# Designing a minibinder for a bacterial PAS domain

The surface covered by this binder is a patch of β-strands on a bacterial PAS domain S-box protein, together with neighbouring loops and part of the C-terminal tail. Hydrophobic side chains fill the middle of the patch, and charged and polar ones line its rim.

Target sequence: MAEPALVFAEPSGVVRIWNSGAESLFGHPAAEAIGQTLDLIVPPDYRERHWAGYRAAMAASDGNIDHASFNIPALHRDGTVMRVEVRLLVLHDSRNRVAGAMAVFSADEETAPSLPRL

Starting design, a three-helix minibinder of 63 residues: QSFLSLKEKKKIEQIRAALIILKLYKKNPALYPGDDGFQKFIKQIEEEVKEDPDYKEEYKKYF

Predicted structure:
């Protein structure tokens, strides 16, 4: 079974975690993706909607993580646009401040993705 | 069973996500050569593992 793609980004949208599932799904090695913004995987015509949603999630009190998975367009390294299912988890630090978001992705035909077991 | 409150379930999910981040960070620490906000978050996770009983319990299950 393919490993779910995990991407963690800071509140600014800078990628800090990019697992082997993300390398397989999006085509970017971790060394290329870490330090880039999420624009790396967001098609240009979706970026305004994406960043509006991302900023709203980062500003929400209590870090609402009960979002159902949702289907979005994503940009592969080769330039193709694909559909992915994503579940967003907003993380907080020890002072209850937003630390960023972990996104769990799967290919379009799968059910809602969940955090993998370690 | 659903005897855990929604708040408790959300906390456990937060802890598990934090521990996944810690594990992936430790797998490739050379990708993070500076002292920045992300490394501060990593340090906070490590301190929680030492001090918070829920972090300690989850850590034992995965590490």
């Amino acid at each position: 079974m393919a490993e779910p793609a995990l991407v963690f980004a800071e509140p600014s949208g800078v990628v800090r975690i990019w697992n082997s599932g993300a390398e397989s799904l999006f085509g970017h090695p971790a060394a290329e993706a870490i330090g880039q913004t999420l624009d790396l995987i967001v098609p240009p015509d979706y970026r305004e909607r994406h960043w509006a949603g991302y900023r709203a999630a980062m500003a929400a009190s209590d870090g609402n993580i009960d979002h159902a998975s949702f289907n979005i367009p994503a940009l592969h390294r080769d330039g193709t646009v694909m559909r992915v299912e994503v579940r967003l988890l907003v993380l907080h630090d020890s002072r209850n401040r937003v630390a960023g978001a972990m996104a769990v992705f799967s290919a379009d035909e799968e059910t809602a993705p969940s955090l993998p077991r370690l | 069973q659903s005897f855990l409150s929604l708040k408790e379930k959300k906390k456990i999910e937060q802890i598990r996500a934090a521990l996944i981040i810690l594990k992936l960070y430790k797998k490739n620490p050379a990708l993070y050569p500076g002292d920045d906000g992300f490394q501060k978050f990593i340090k906070q996770i490590e301190e929680e593992v030492k001090e918070d009983p829920d972090y300690k319990e989850e850590y034992k299950k995965y590490f």

All structures and binding effects described here were predicted by a model, and none is an experimental result. In each trial, a script made mutations in the template, meaning the best design so far, and they were carried forward only if the variant came out ahead. Residues belong to the binder unless marked as the target's.

## Helix 1 and the target's strands

Trial 1 was E13Y+Q44K+Y62M. On helix 1, E13 formed a salt bridge with target R87 and lay against target L89. Q44 on helix 2 grazed target D93, S94 and R97, and Y62 on helix 3 rested on target L118. The variant came out behind in the prediction. Y13 traded the glutamate's partners for target H67, K44 and M62 made no lasting contact, and F41 left target D93. Losing both a charge pair and a hold on the tail may explain the decline.

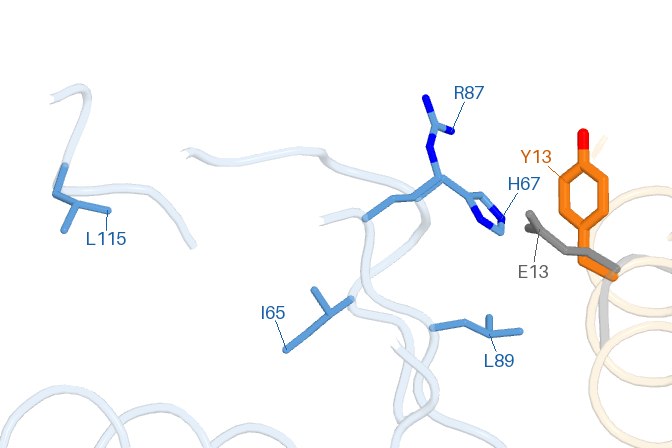
E13Y near target H67, R87 and L89, with the old side chain in gray, the new one in orange and target residues in blue. The close-ups each come from a single predicted structure, whose polar contacts are dashed; the description keeps to bonds found in a majority of the models.

Trial 2, Q14D+F38Y+F41Y, changed three interface residues. Q14 hydrogen-bonded to the backbone of target V90 and H92 and touched target L91. On helix 2, F38 met target F8, R16 and I17, while F41 met target F8, D93 and A99. By the model, this variant was far less likely to bind, and it could not be placed reliably. Aspartate is shorter than glutamine and cannot donate hydrogen bonds, and the tyrosines brought hydroxyls to a largely nonpolar patch. Either change could have been costly.

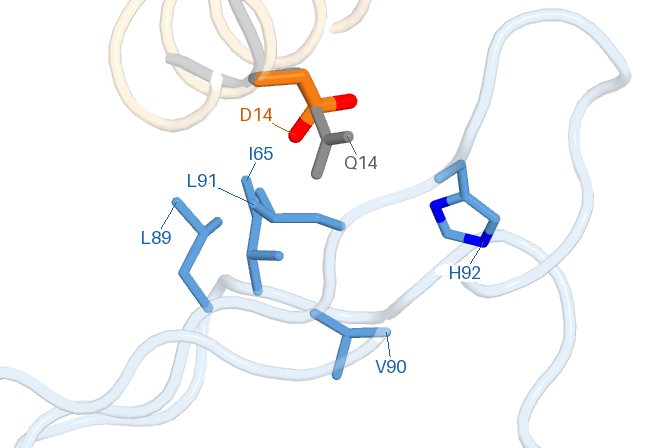
Q14D laid onto the template's pose, beside target V90, L91 and H92.

In trial 3 the mutations were A17G+L19R+Y25M, all on helix 1. A17 sat against target L91 and M102, whereas L19 only brushed target L118 and Y25 target I17. The modelled interaction got much weaker, with no dependable binding position. Glycine removes a methyl group and tends to loosen a helix, which makes A17G a plausible, though unproven, cause.

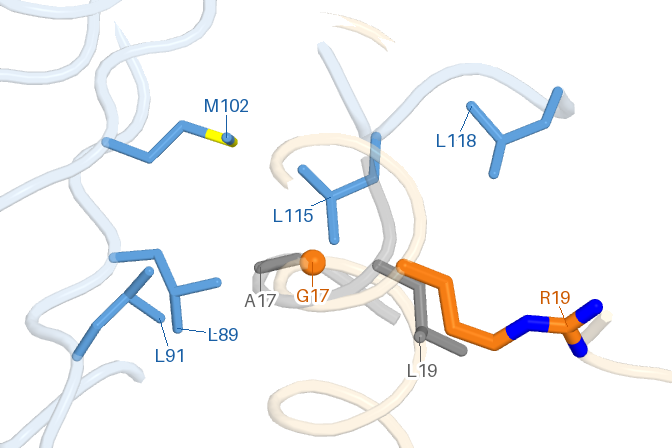
A17G and L19R overlaid on the template's pose, with target L91, M102 and L118.

Trial 4 combined E13D+G37S+F38P. E13 paired with target R87, G37 lightly touched target E10, and F38 lay on target F8, R16 and I17. This design fell far behind in the prediction, and its placement was uncertain. Proline removed an aromatic ring and may have distorted helix 2, while the shorter acid at position 13 had less reach.

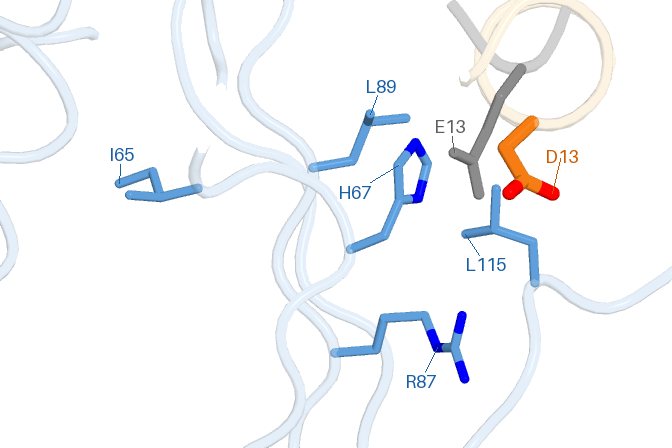
E13D with target R87, L89 and L115.

## The patch around target F8 and its rim

Trial 5 introduced I21F+L31Y+E48H. I21 on helix 1 nestled among target F8, I17 and M102. The loop residue L31 touched target A31 and I34, and E48 on helix 2 just reached target S94. Binding became much less likely by the model, which found no convincing arrangement. A phenyl ring may have been too bulky for the space around I21, although the other mutations could have contributed.

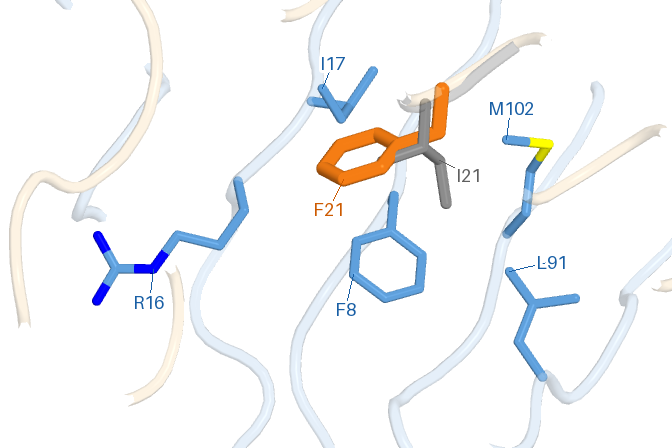
I21F in the template's pose, among target F8, I17 and M102.

D36E+F41M+E48L made up trial 6. The loop residue D36 and E48 had only glancing contacts, with target R16 and S94 respectively, while F41 lay against target F8, D93 and A99. The prediction put the variant far behind and left its docking unresolved. Methionine is hydrophobic but flexible, so it may have been a poor substitute for a flat ring next to target F8.

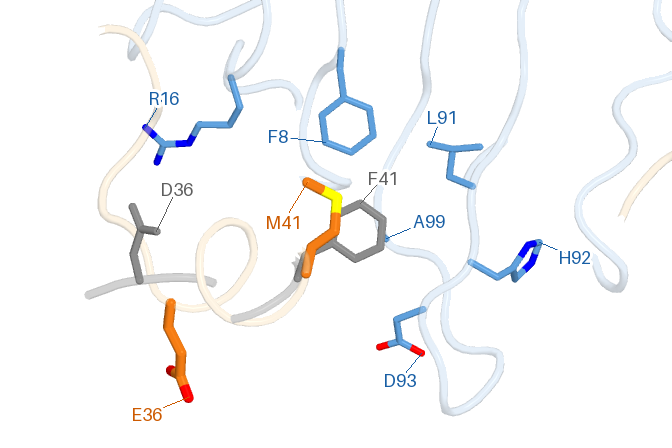
F41M and D36E superposed on the template's pose, near target F8, R16, D93 and A99.

Trial 7 tested E13R+L31H+F41Y, replacing the acid that paired with target R87, the leucine on target A31 and I34, and the ring beside target F8. The modelled interaction weakened sharply, and no trustworthy complex emerged. Arginine at position 13 would face a like charge, and the other two mutations added polarity to hydrophobic contacts, so there were several possible causes.

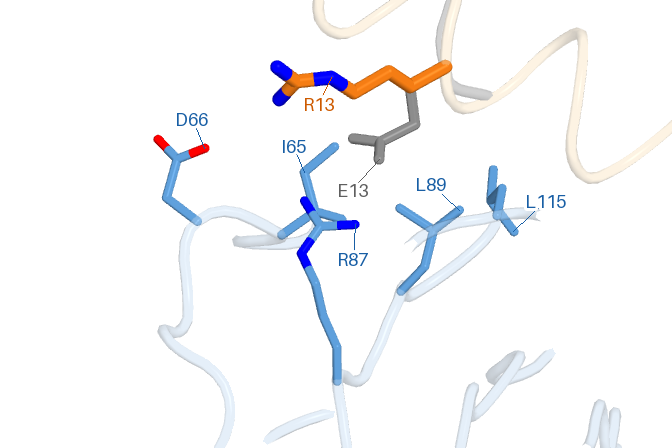
E13R laid onto the template's pose, near target D66, R87 and L89.

For trial 8, helix 1 received K10R+E13Y+A17E. K10 and E13 formed salt bridges with target D66 and R87 respectively, and A17 faced target L91 and M102. The variant was much less likely to bind, by the model, and had no well-defined position. Glutamate at position 17 would push a larger, charged group against nonpolar side chains, probably adding to any cost of E13Y.

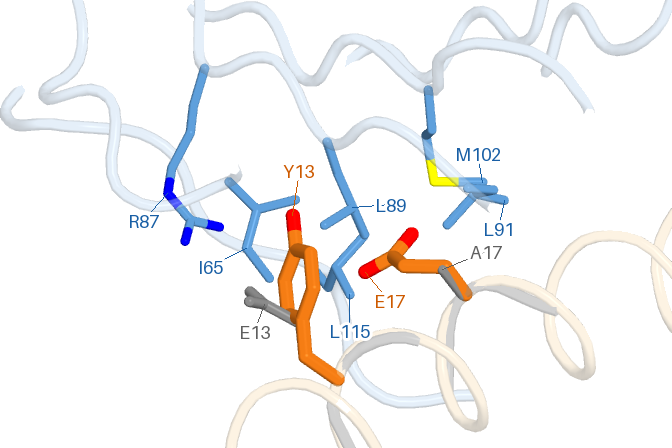
E13Y and A17E overlaid on the template's pose, with target R87, L89, L91 and M102.

Trial 9 was Y32N+Q44S+Y62N. From the loop, Y32 hydrogen-bonded to the backbone of target R16 and leaned on target I34. Q44 skimmed the target loop around S94, and Y62 touched target L118. The result came out far behind in the prediction, without a reliable pose. All three side chains had shrunk, and losing aromatic surface at separate edges of the site was a likely reason.

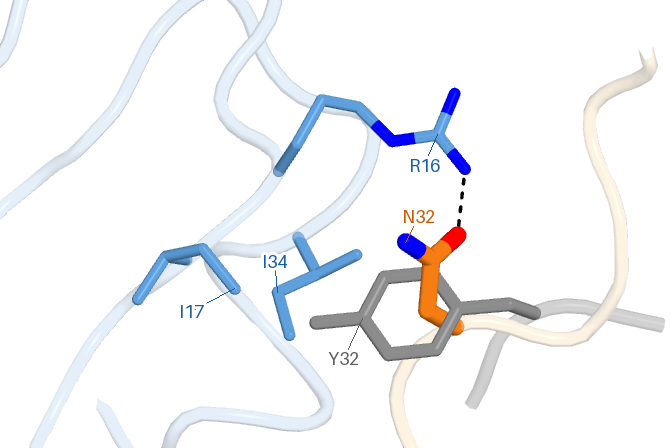
Y32N with target R16, I17 and I34.

## Around target H92 and the tail

Trial 10 brought K9R+A18H+G37P. Neither K9 nor A18, both on helix 1, had a persistent target contact, and G37 only grazed target E10. The variant came out ahead in the prediction and became the template. H18 formed a hydrogen bond to the backbone of target H92, and Q44 settled against target S94. R9 still made no steady contact, and P37 stayed at the fringe of target E10.

The new hydrogen bond may have helped, and proline may have steadied the start of helix 2, but neither effect was isolated. The salt bridges from K10 and E13 both disappeared, suggesting that they were dispensable in this design.

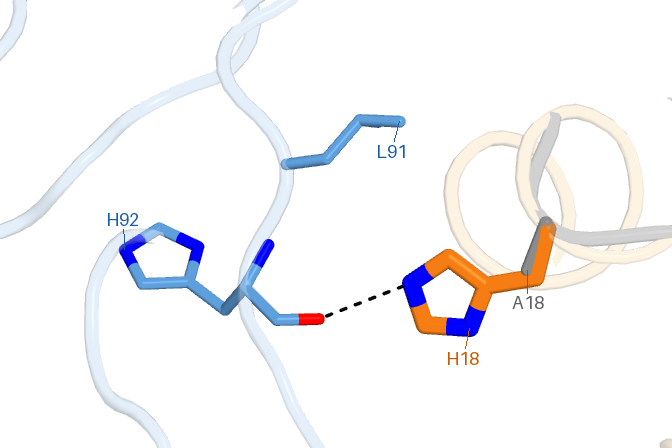
A18H beside target L91 and H92.

Trial 11 applied K10E+Q14F+H18I to the new template. K10 now had no regular partner, while Q14 bonded to the backbone of target V90 and H92, and H18 to that of target H92. The modelled interaction got far weaker, and the binder could not be positioned with confidence. Phenylalanine and isoleucine side chains cannot make these hydrogen bonds, so the target's backbone probably lost its polar partners. E10 may also have been repelled by target D66.

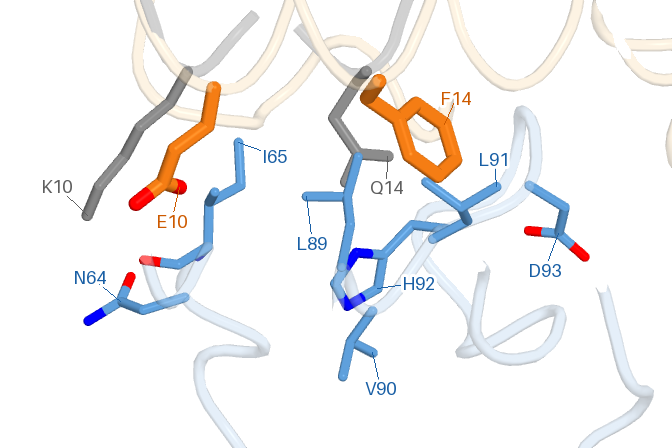
Q14F and K10E in the template's pose, near target I65, V90, L91 and H92.

In trial 12, H18N+G34P+Q39K altered the histidine bonded to target H92, along with a loop residue and a helix 2 residue that had no steady target contacts. The prediction was about level, so the template stayed. N18 only brushed target L91 and H92, and P34 and K39 found no partners. E13 regained its salt bridge with target R87, while Y32 lost its packing against target R16. The H18 hydrogen bond therefore seemed replaceable, perhaps offset by the restored charge pair.

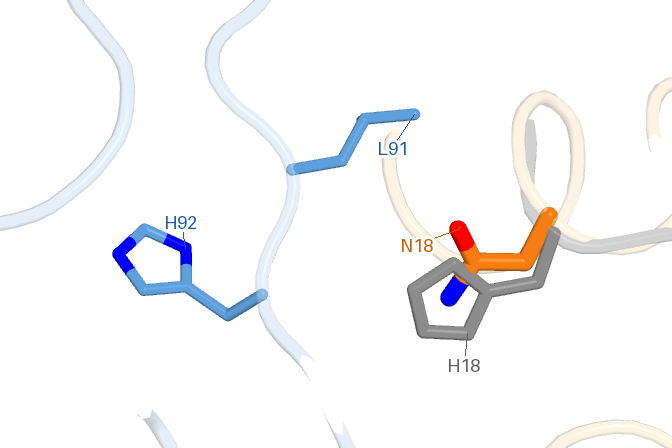
H18N next to target L91 and H92.

Trial 13 was I20L+F38I+K61L. I20 on helix 1 lay against the target's tail at L115, P116 and L118, F38 covered target F8, R16 and I17, and K61 had no stable contact. By the model, the variant was less likely to bind. L20 exchanged target L115 for target L6, L61 found no partner, and I38 kept target R16 and I17 but lost target F8. Y32 gained contact with target I17, yet this apparently did not make up for the missing ring or the shifted grip on the tail.

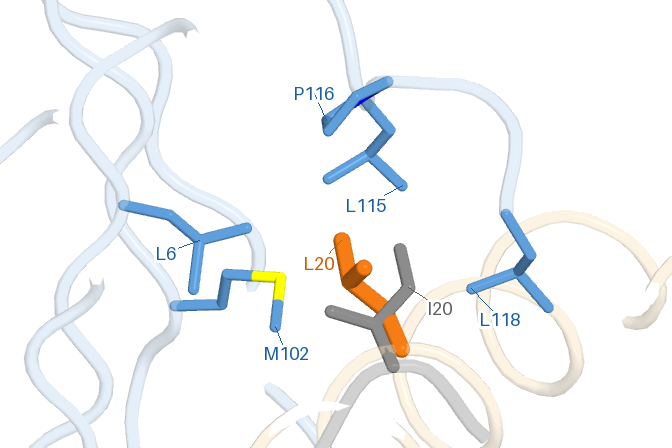
I20L among target L6, L115, P116 and L118.

## The surface near target I17 and the loop at S94

Trial 14 combined L24F+D36T+E48L. L24 on helix 1 touched target I17 and N19, while D36 and E48 only skirted target R16 and S94 respectively. The modelled interaction got stronger, and all three mutations entered the template. F24 kept the leucine's partners and added target W18 and I34. L48 packed against target S94 as Q44 gave up that packing, T36 remained marginal, and the salt bridge from E13 to target R87 returned.

The larger ring probably filled space that leucine had left open, though the credit cannot be divided. E48L had also been in trial 6, a reminder that a losing combination says little about each member.

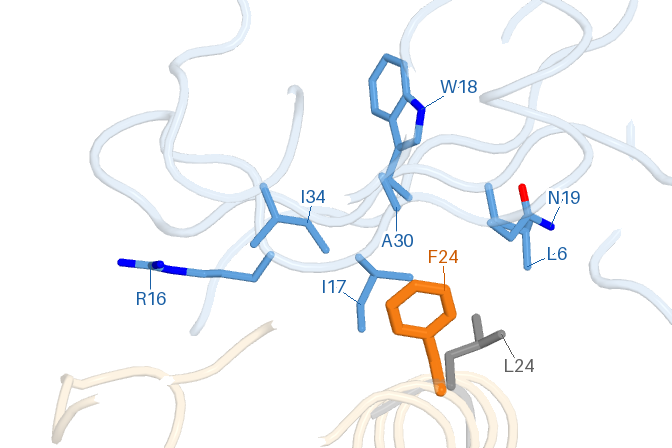
L24F with target I17, W18, N19 and I34.

Trial 15 made I21V+K26R+K43R. I21 contacted target F8, I17 and M102, and neither lysine had a lasting target contact. The variant landed far behind in the prediction. V21 no longer reached target M102, and the arginines made no steady contacts. F24 lost target W18 and I34, and F38 lost target I17, while I20, F24 and F41 picked up target M102, L6 and L91 respectively. The interface had rearranged, but the contacts did not reveal which mutation was responsible.

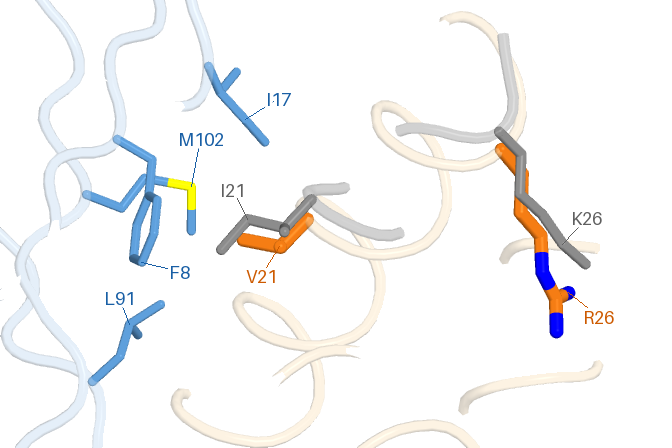
I21V and K26R, with target F8, I17, L91 and M102.

Trial 16, I21V+Q39M+Q44D, again shortened the side chain on target F8, I17 and M102. Q39 had no regular partner, and Q44 touched target D93 and hydrogen-bonded to target S94. The modelled interaction was essentially unchanged, and the template was kept. V21 again lost target M102, but A17 and I20 made contact with it. D44 hydrogen-bonded to target S94, including its backbone, and P37 met target E10, while M39 stayed uninvolved. F24 lost target I34, and L31 lost target A31.

Valine at position 21 could thus be tolerated, possibly with help from D44, and did not by itself explain trial 15.

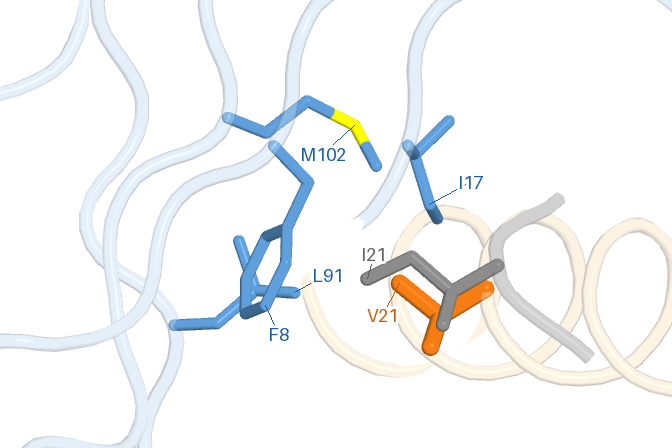
I21V among target F8, I17, L91 and M102.

Trial 17 consisted of F24S+Q44Y+Y62I. F24 spanned target I17, W18, N19 and I34, Q44 engaged target D93 and S94, and Y62 rested on target L118. The model rated binding far less likely and produced no credible docking. Serine would leave the surface under F24 uncovered, and a bulky tyrosine may have fitted poorly against the target's loop.

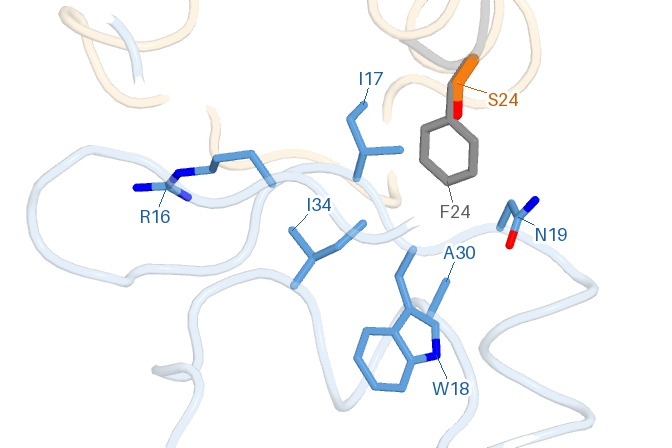
F24S superposed on the template's pose, with target I17, W18, N19 and I34.

Trial 18 was E13D+H18F+F24Q. E13 paired with target R87 and touched target L89 and L115, H18 bonded to the backbone of target H92, and F24 covered target I17, W18, N19 and I34. The modelled interaction became much weaker. D13 kept the salt bridge but lost both leucines, F18 touched target L91 without a hydrogen bond, and Q24 retained only target I17. Q14 also lost its bond to target V90, and F41 and Q44 left target D93. The salt bridge apparently could not offset such widespread losses.

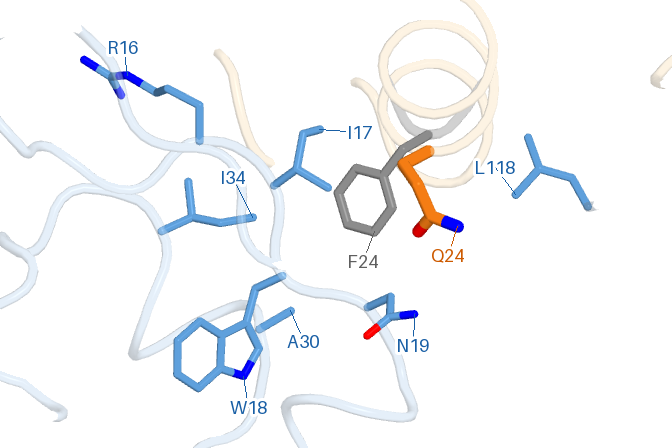
F24Q near target I17, W18, N19 and I34.

Trial 19 introduced L6F+F24L+F38Y. L6 on helix 1 grazed target D66, and F24 held its patch from target I17 to I34. F38 lay on target F8, R16 and I17, with a backbone hydrogen bond to target E10. The variant came out far behind in the prediction. F6 merely brushed target H67, L24 kept only target I17, Y38 lost target I17 and E10, and Y62 left target L118. Leucine had served at position 24 in earlier templates, so the reversion probably explained only part of the drop, and the hydroxyl of Y38 may have added to it.

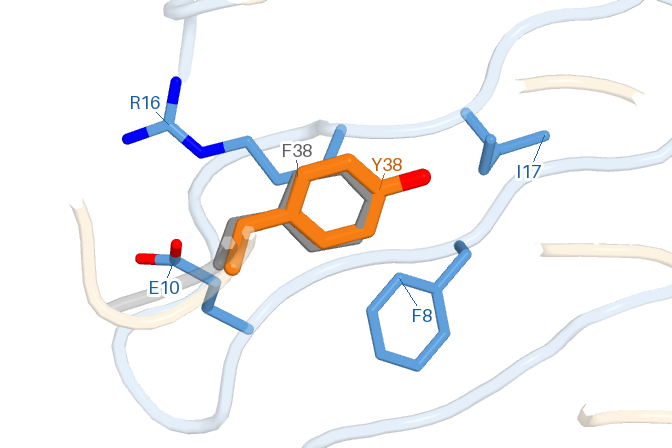
F38Y with target F8, E10, R16 and I17.

## What this target wants from a binder

The best design was that of trial 14, carrying K9R+A18H+L24F+D36T+G37P+E48L. It came out ahead of the starting design in the prediction, and its interface was modelled with confidence.

Final sequence: QSFLSLKERKKIEQIRAHLIILKFYKKNPALYPGDTPFQKFIKQIEELVKEDPDYKEEYKKYF

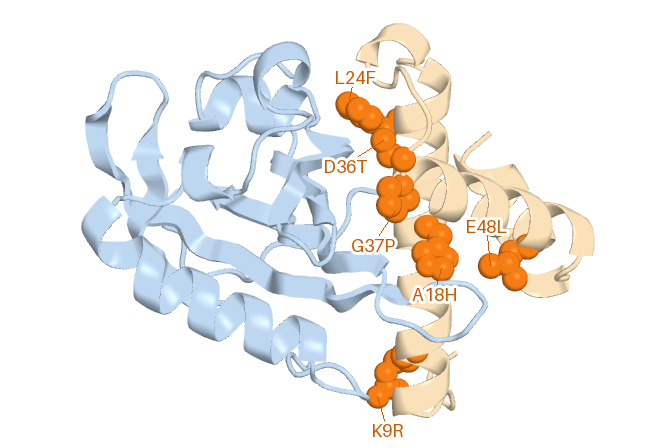
The final complex, with the target in pale blue, the binder in pale orange and the side chains that differ from the start as orange spheres.

Because mutations always came in groups, the preferences at single positions remain inferences. The predictions favor a closely fitted hydrophobic centre: a small alanine at position 17 against target L91, an aliphatic side chain at 21, and phenylalanines at 38 and 41 around target F8. They also favor phenylalanine at 24 to cover target I17, W18, N19 and I34, with L31 and Y32 alongside, and I20 and Y62 on the target's tail.

Among the polar contacts, the predictions favor glutamine at 14 for the backbone of target V90 and H92, with histidine or asparagine at 18. Glutamate suited position 13, near target R87 and L89, although its salt bridge came and went. Glutamine or aspartate at 44 could hydrogen-bond to target S94, with leucine at 48 packing beside it.

The changes to avoid, by the model, are glycine or a charge at 17, a bulky ring at 21, small or polar residues at 24, and nonpolar side chains at 14 and 18. Replacing the rings at 32, 38, 41 or 62 was also disfavored in every combination tried, even when phenylalanine became tyrosine.